The target is a YopX protein domain-containing protein from Candidatus Saccharimonadia.

Target sequence: MKMDKRSIKRFRCWLVESKQYVYDIQKICDGKLIKNFAEILNNPEKYVVEQETGAIDLVKNKMYEGDIAKYRNANYQREVFEWQYGVVVFKNCGFELYNPIKDTTESLTDISISFSKIEVVGNIHENHELLEEK

Starting minibinder sequence: SLYEKFLKRAKKVVSKKEAEKFARILARAGYFVLNDKIDELSKKEKKKLIKELREVVKRMKKVVKKNPKNPKKQKAAKKIGNIAAAYLVDLREN

Backbone model:
Amino acid sequence: MKMDKRSIKRFRCWLVESKQYVYDIQKICDGKLIKNFAEILNNPEKYVVEQETGAIDLVKNKMYEGDIAKYRNANYQREVFEWQYGVVVFKNCGFELYNPIKDTTESLTDISISFSKIEVVGNIHENHELLEEK
Amino acid sequence: SLYEKFLKRAKKVVSKKEAEKFARILARAGYFVLNDKIDELSKKEKKKLIKELREVVKRMKKVVKKNPKNPKKQKAAKKIGNIAAAYLVDLREN
Repeated sequence: MKMDKRSIKRFRCWLVESKQYVYDIQKICDGKLIKNFAEILNNPEKYVVEQETGAIDLVKNKMYEGDIAKYRNANYQREVFEWQYGVVVFKNCGFELYNPIKDTTESLTDISISFSKIEVVGNIHENHELLEEK
Repeated sequence: SLYEKFLKRAKKVVSKKEAEKFARILARAGYFVLNDKIDELSKKEKKKLIKELREVVKRMKKVVKKNPKNPKKQKAAKKIGNIAAAYLVDLREN
């Protein structure tokens, strides 16, 4: 069996003070916002690093840790959709969508196979209200 | 392939023969649903796929009920059932 080459792992960084994202930090950041990768790693309170999951959403955008997605579950017993919001987290050796309202998780692998209707609608830093009951 | 992914999962919960049947159903439905190609199906083809997916759902419900002391098998059957139900709903509503 031929071993496939792994894709390059990609990361983004939320700059806490500037309240903005910098993408592709694995390639090296410019000196105006982030001096180097060592500064990012040594200062996790200033730099929130979020990994690309390898999944894409409905409109073909890449999904990252910290994204908030709108998604649905079908219930095999009732054949109904239930729209909900979840945050992309890394847990149990994998990426999951966590819905804090229902306290549920769904494996991102299972969703990407069976639930094509995932849309990134925000992120945990700017859109936390999407994860709150109203 | 999508067929092989579904076959691997279905073999954990039903016989090889049933697993091959369900994998073909899920792979065909998944092709149209996941690639946004539902409109390429005729009404008759769509109705047939919905019926086949309902058979998968019913069978997975049975696996869950008949294996009360096997949580791994229950979990695997629930995942397959949820996938089949999701495809069924997308086909029905488009």

Every structure and binding effect described here is a computational prediction, not a measurement.

## Round 1: Gly81Leu

The first replacement puts leucine at Gly81, in helix 4 of the binder. The starting design has no reliable placement on the target, so the glycine has no assignable contacts. The change is computed to be unfavorable and is dropped. The variant's placement is also uncertain, leaving no contacts to explain the result.

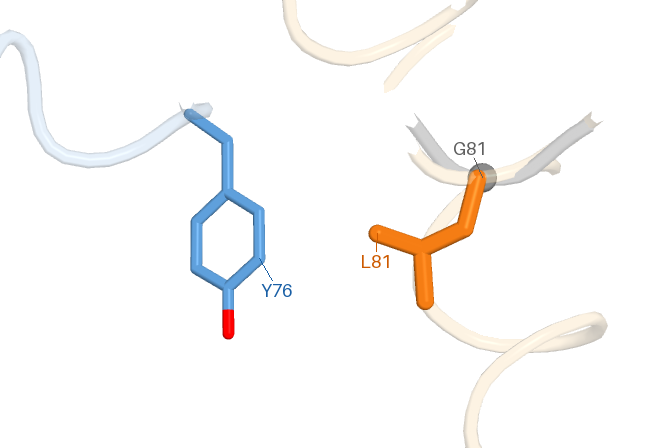
Gly81Leu near target Tyr76, with the old binder laid onto the new pose, the old side chain in gray, the new one in orange and the target residue in blue. Throughout, dashed lines are the polar contacts of just the one model drawn; some don't hold up in repeat predictions, and the text doesn't count them.

## Round 2: Lys61Arg

Binder Lys61, in helix 3 and without a known partner, becomes arginine. The computed effect is roughly neutral, and the parent sequence stays as it is. The positive charge is preserved, and the binder still has no settled position.

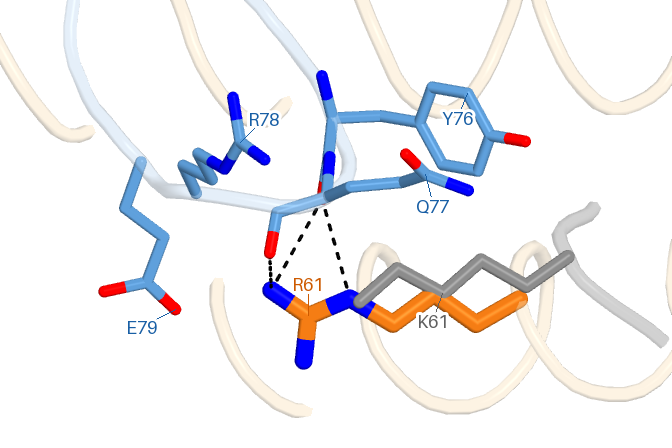
Lys61Arg with target Tyr76, Gln77, Arg78 and Glu79.

## Round 3: Arg92Thr

In binder helix 4, Arg92 gives way to the shorter, uncharged threonine. What the arginine touches cannot be read from this parent. The prediction is essentially unchanged, and the replacement is not kept. With neither version docked convincingly, this says little about what the position needs.

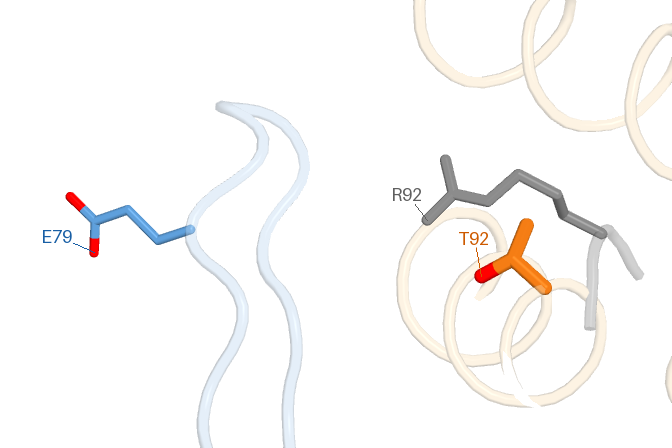
Arg92Thr beside target Glu79.

## Round 4: Val64Glu

A negative charge enters binder helix 3 in place of the hydrophobic Val64, whose contacts are likewise undefined. This is computed to make no appreciable difference. No dependable interface emerges, and the starting design remains the parent sequence.

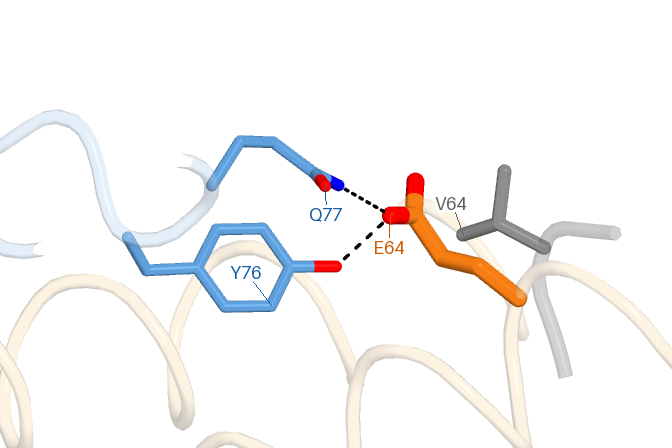
Val64Glu with target Tyr76 and Gln77.

## Round 5: Ala85Met

Ala85 in binder helix 4, with no established contacts, is lengthened to methionine. The replacement is computed to be favorable and joins the parent sequence.

The binder now takes a defined position, with Met85 lying against target Asn75, Tyr76, Arg78 and Glu79. A long, flexible, nonpolar side chain probably follows this strand-and-loop surface in a way that alanine's methyl group cannot.

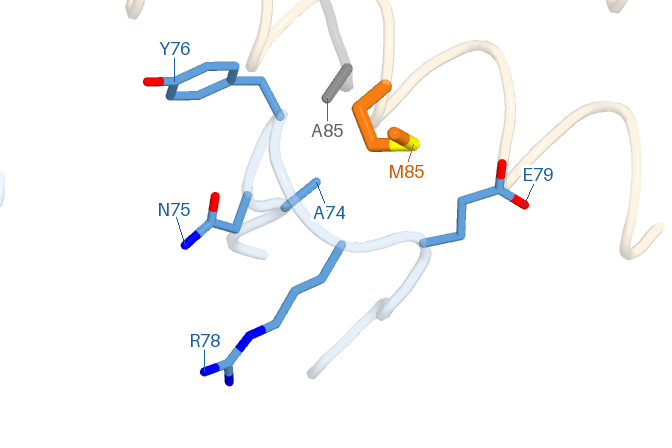
Ala85Met among target Ala74, Asn75, Tyr76, Arg78 and Glu79.

## Round 6: Arg92His

In the new parent, binder Arg92 forms a salt bridge with target Glu79 and hydrogen bonds to its backbone. Histidine here is computed to be unfavorable, so arginine stays.

The variant loses its defined placement, probably because histidine is shorter and mostly uncharged. Unlike in round 3, there is now a modelled interface to lose, which may be why the position has become sensitive.

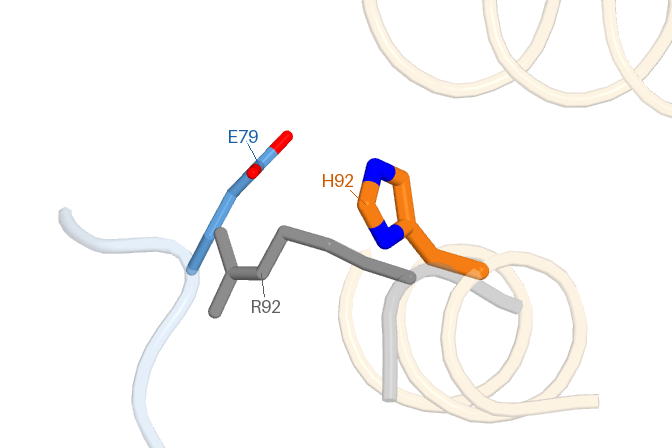
Arg92His beside target Glu79.

## Round 7: Leu34Phe

Binder Leu34, in helix 2, rests against target Phe115 and Ser116. Exchanging it for phenylalanine is computed to be unfavorable, and leucine is retained. The variant cannot be placed with confidence. Both side chains are hydrophobic, so the likely difficulty is the size and flat shape of the ring.

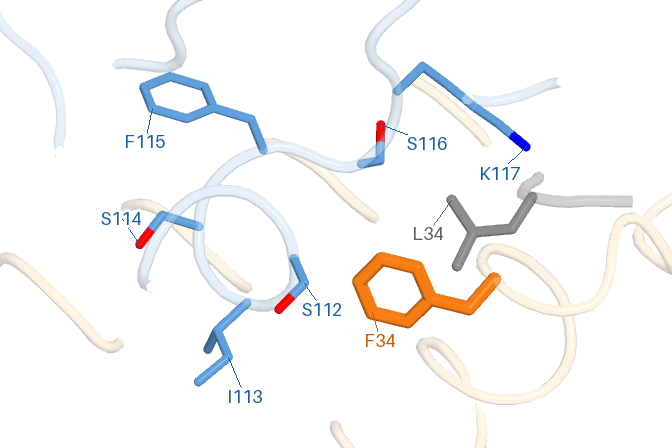
Leu34Phe with the target stretch from Ser112 to Lys117, including Phe115.

## Round 8: Asn82Tyr

Tyrosine replaces Asn82 of binder helix 4, which lies against target Tyr76 and hydrogen bonds to its backbone. The result is computed to be strongly unfavorable, and the parent is unchanged.

No reliable binding arrangement remains. A backbone hydrogen bond demands a particular distance and angle, and the much larger tyrosine probably cannot reproduce the geometry of the small amide.

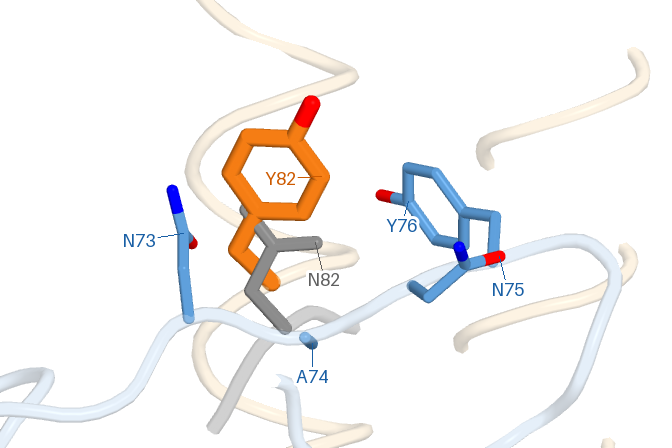
Asn82Tyr with target Asn73, Ala74, Asn75 and Tyr76.

## Round 9: Val89Leu

Val89 in binder helix 4 touches target Glu79 and Phe81. Extending it to leucine is computed to be strongly favorable, and the parent sequence now carries Ala85Met and Val89Leu.

Leu89 keeps those partners and also reaches target Val80, while binder Ala86 comes against target Phe81. Some contacts go: binder Leu34 leaves target Ser116, binder Met85 leaves target Arg78, and binder Arg92 loses its hydrogen bond to the Glu79 backbone. A better fit against the target strand apparently outweighs these losses, and leucine's greater helix preference may help too.

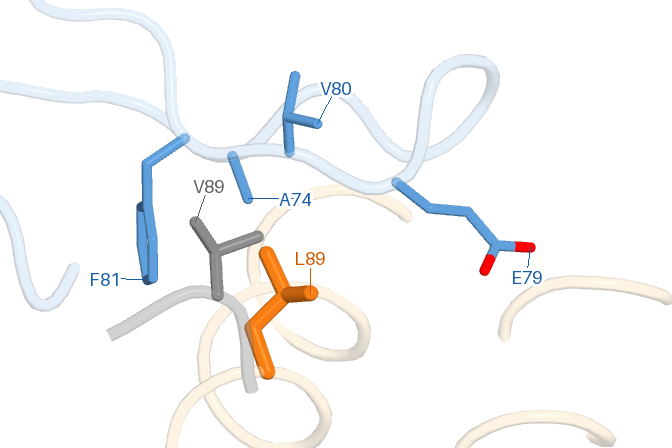
Val89Leu with target Ala74, Glu79, Val80 and Phe81.

## Round 10: Leu89Tyr

Binder Leu89, seated on target Glu79, Val80 and Phe81, next becomes tyrosine. This is computed to be highly unfavorable, so leucine remains. The binder's position turns uncertain, suggesting that a rigid ring with a polar tip fits poorly where leucine sits.

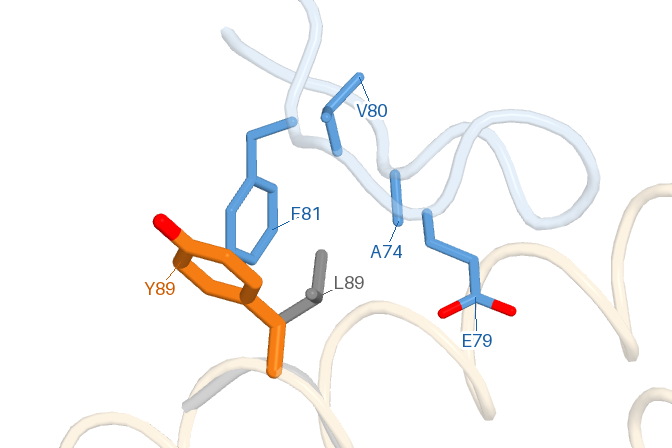
Leu89Tyr laid onto the earlier design's pose, with target Ala74, Glu79, Val80 and Phe81.

## Round 11: Asp90Ala

Asp90 in binder helix 4 only grazes target Phe115. Trimming it to alanine is computed to be favorable, and the replacement is carried forward.

Although smaller, Ala90 makes a fuller contact with Phe115. Removing a carboxylate beside an aromatic ring probably lowers the cost of excluding water there, and alanine also suits a helix better than aspartate does.

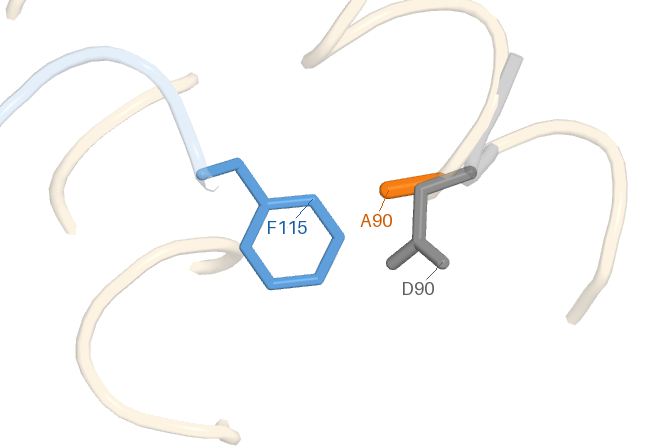
Asp90Ala beside target Phe115.

## Round 12: Met85Gln

In the current parent, binder Met85 contacts target Ala74, Tyr76 and Glu79. Glutamine, similar in length but polar, is computed to be strongly unfavorable and is discarded. The model no longer settles on an interface. Reach alone seems insufficient, and methionine's nonpolar character is likely to matter.

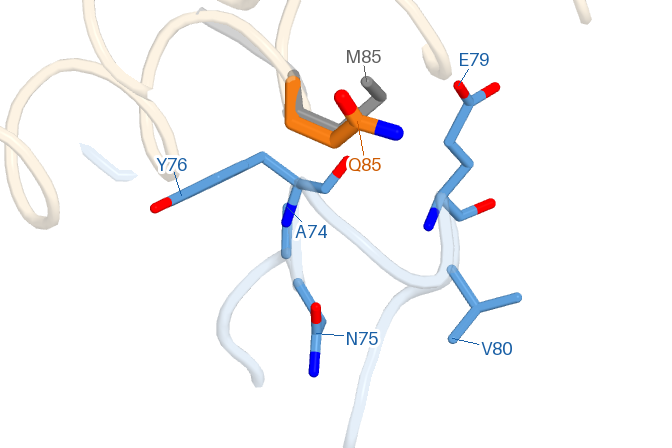
Met85Gln laid onto the earlier design's pose, with target Ala74, Asn75, Tyr76, Glu79 and Val80.

## Round 13: Met85Phe

The same methionine, against target Ala74, Tyr76 and Glu79, now becomes phenylalanine. A large unfavorable effect is computed, and the parent keeps Met85.

Phe85 touches Tyr76 and Glu79 but not Ala74. Binder Leu89 loses target Glu79 and Val80, and binder Arg54 loses its salt bridge to Glu79, although binder Ile83 gains contact with target Ser114. The stiff ring probably shifts the binder away from the strand.

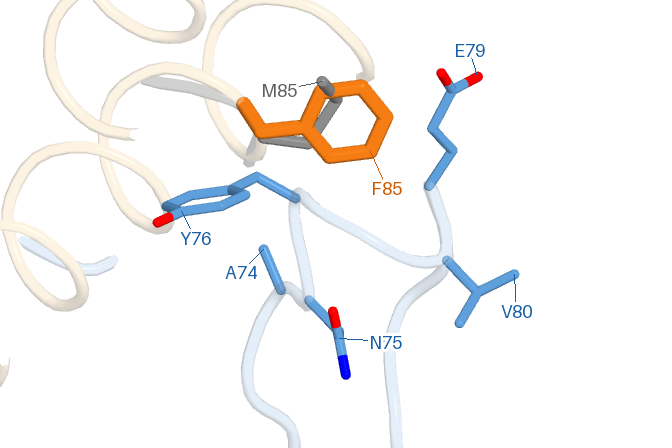
Met85Phe with target Ala74, Asn75, Tyr76, Glu79 and Val80.

## Round 14: Met85Ala

Returning binder Met85 to alanine shortens the side chain that spans target Ala74, Tyr76 and Glu79. The reversal is computed to be unfavorable and is not adopted.

Ala85 reaches only Tyr76, so methionine appears to contribute even with Leu89 and Ala90 present. The penalty is milder than for glutamine or phenylalanine, suggesting that underfilling this site costs less than mismatched polarity or shape.

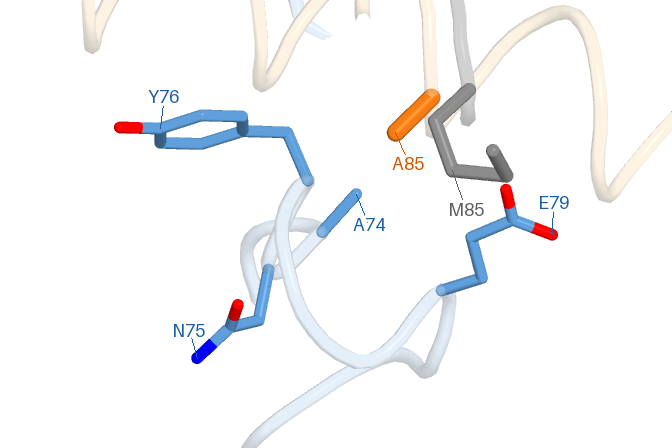
Met85Ala with target Ala74, Asn75, Tyr76 and Glu79.

## Round 15: Leu89Tyr

Tyrosine again replaces binder Leu89, which still contacts target Glu79, Val80 and Phe81, this time in a parent containing Ala90. It is computed to be strongly unfavorable here too, and leucine stays.

Now the contacts can be read. Tyr89 hydrogen bonds to the side chain and backbone of Glu79 and lies against Glu79 and Phe81, but misses Val80. The binder's Arg54 loses its salt bridge to Glu79 and its Met85 loses target Ala74 and Glu79, while its Ile83 picks up target Ser114. The new hydrogen bonds apparently cannot repay the disruption around them.

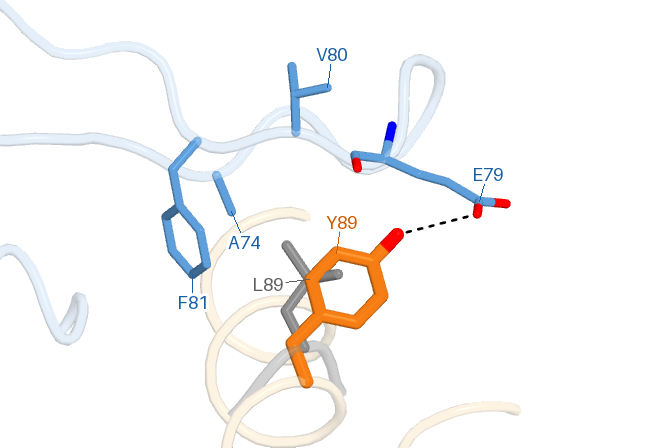
Leu89Tyr with target Ala74, Glu79, Val80 and Phe81.

## Round 16: Ile83Ala

Ile83 in binder helix 4, which leans on target Ile113, is cut back to alanine. The replacement is computed to be unfavorable and is left out.

Ala83 has no consistent target contact, and the salt bridge from binder Arg92 to target Glu79 also disappears. Losing hydrophobic support may loosen the seating of the helix farther along.

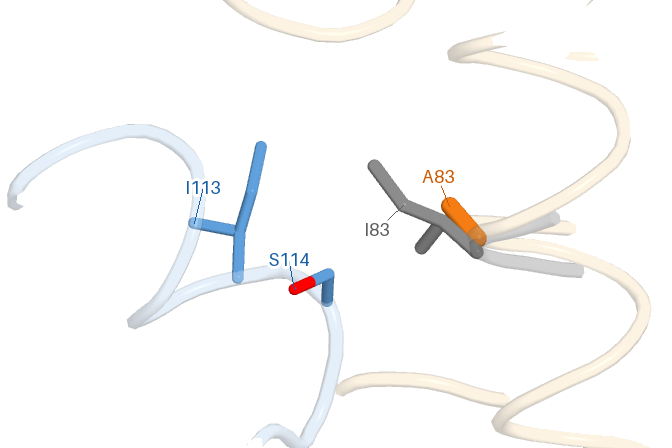
Ile83Ala with target Ile113 and Ser114.

## The resulting design and what the target wants

The best design is the parent sequence from round 11, combining Ala85Met, Val89Leu and Asp90Ala. It is computed to be far more favorable than the start and has a confidently predicted interface.

Final sequence: SLYEKFLKRAKKVVSKKEAEKFARILARAGYFVLNDKIDELSKKEKKKLIKELREVVKRMKKVVKKNPKNPKKQKAAKKIGNIAMAYLLALREN

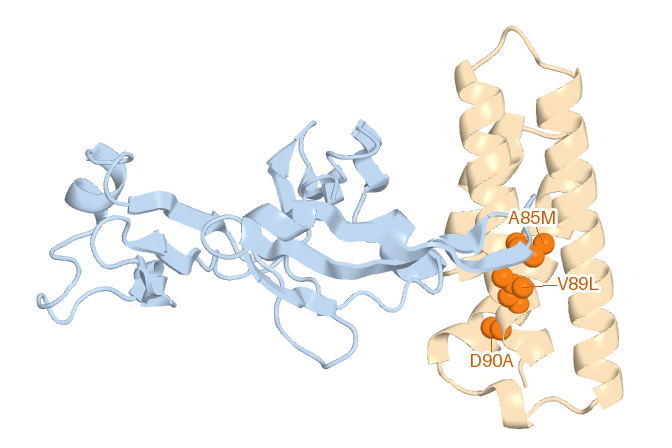
The whole final complex, with the target in pale blue, the binder in pale orange and the side chains that differ from the start as orange spheres.

The predictions favor an interface carried mainly by binder helix 4, with nonpolar side chains matched in size to each site. That means flexible methionine at 85 against target Ala74, Tyr76 and Glu79, and leucine at 89 across target Glu79, Val80 and Phe81, with binder Ala86 also meeting Phe81. Target Ile113 and Phe115 offer another hydrophobic patch, where the binder fares better with isoleucine than alanine at 83, alanine than aspartate at 90, and leucine than phenylalanine at 34.

Among the binder's polar residues, the predictions favor keeping Asn82, which hydrogen bonds to the backbone of target Ala74 and Tyr76, and Arg92, which joins Arg54 in pairing with target Glu79.

Other modelled contacts are untested in a docked parent. Binder Arg9 and Lys79 form salt bridges with target Asp110, and binder Val57, Lys61 and Lys78 flank target Tyr76. Target Ile113 meets binder Phe6 and Arg9 and takes a backbone hydrogen bond from binder Tyr87, while binder Val33 touches target Phe115.

The predictions argue against the aromatic replacements tried at binder positions 34, 82, 85 and 89, a polar amide at 85, histidine at 92, and shrinking 83 or 85 to alanine. They favor preserving the fit of neighboring side chains over adding hydrogen bonds that disturb it.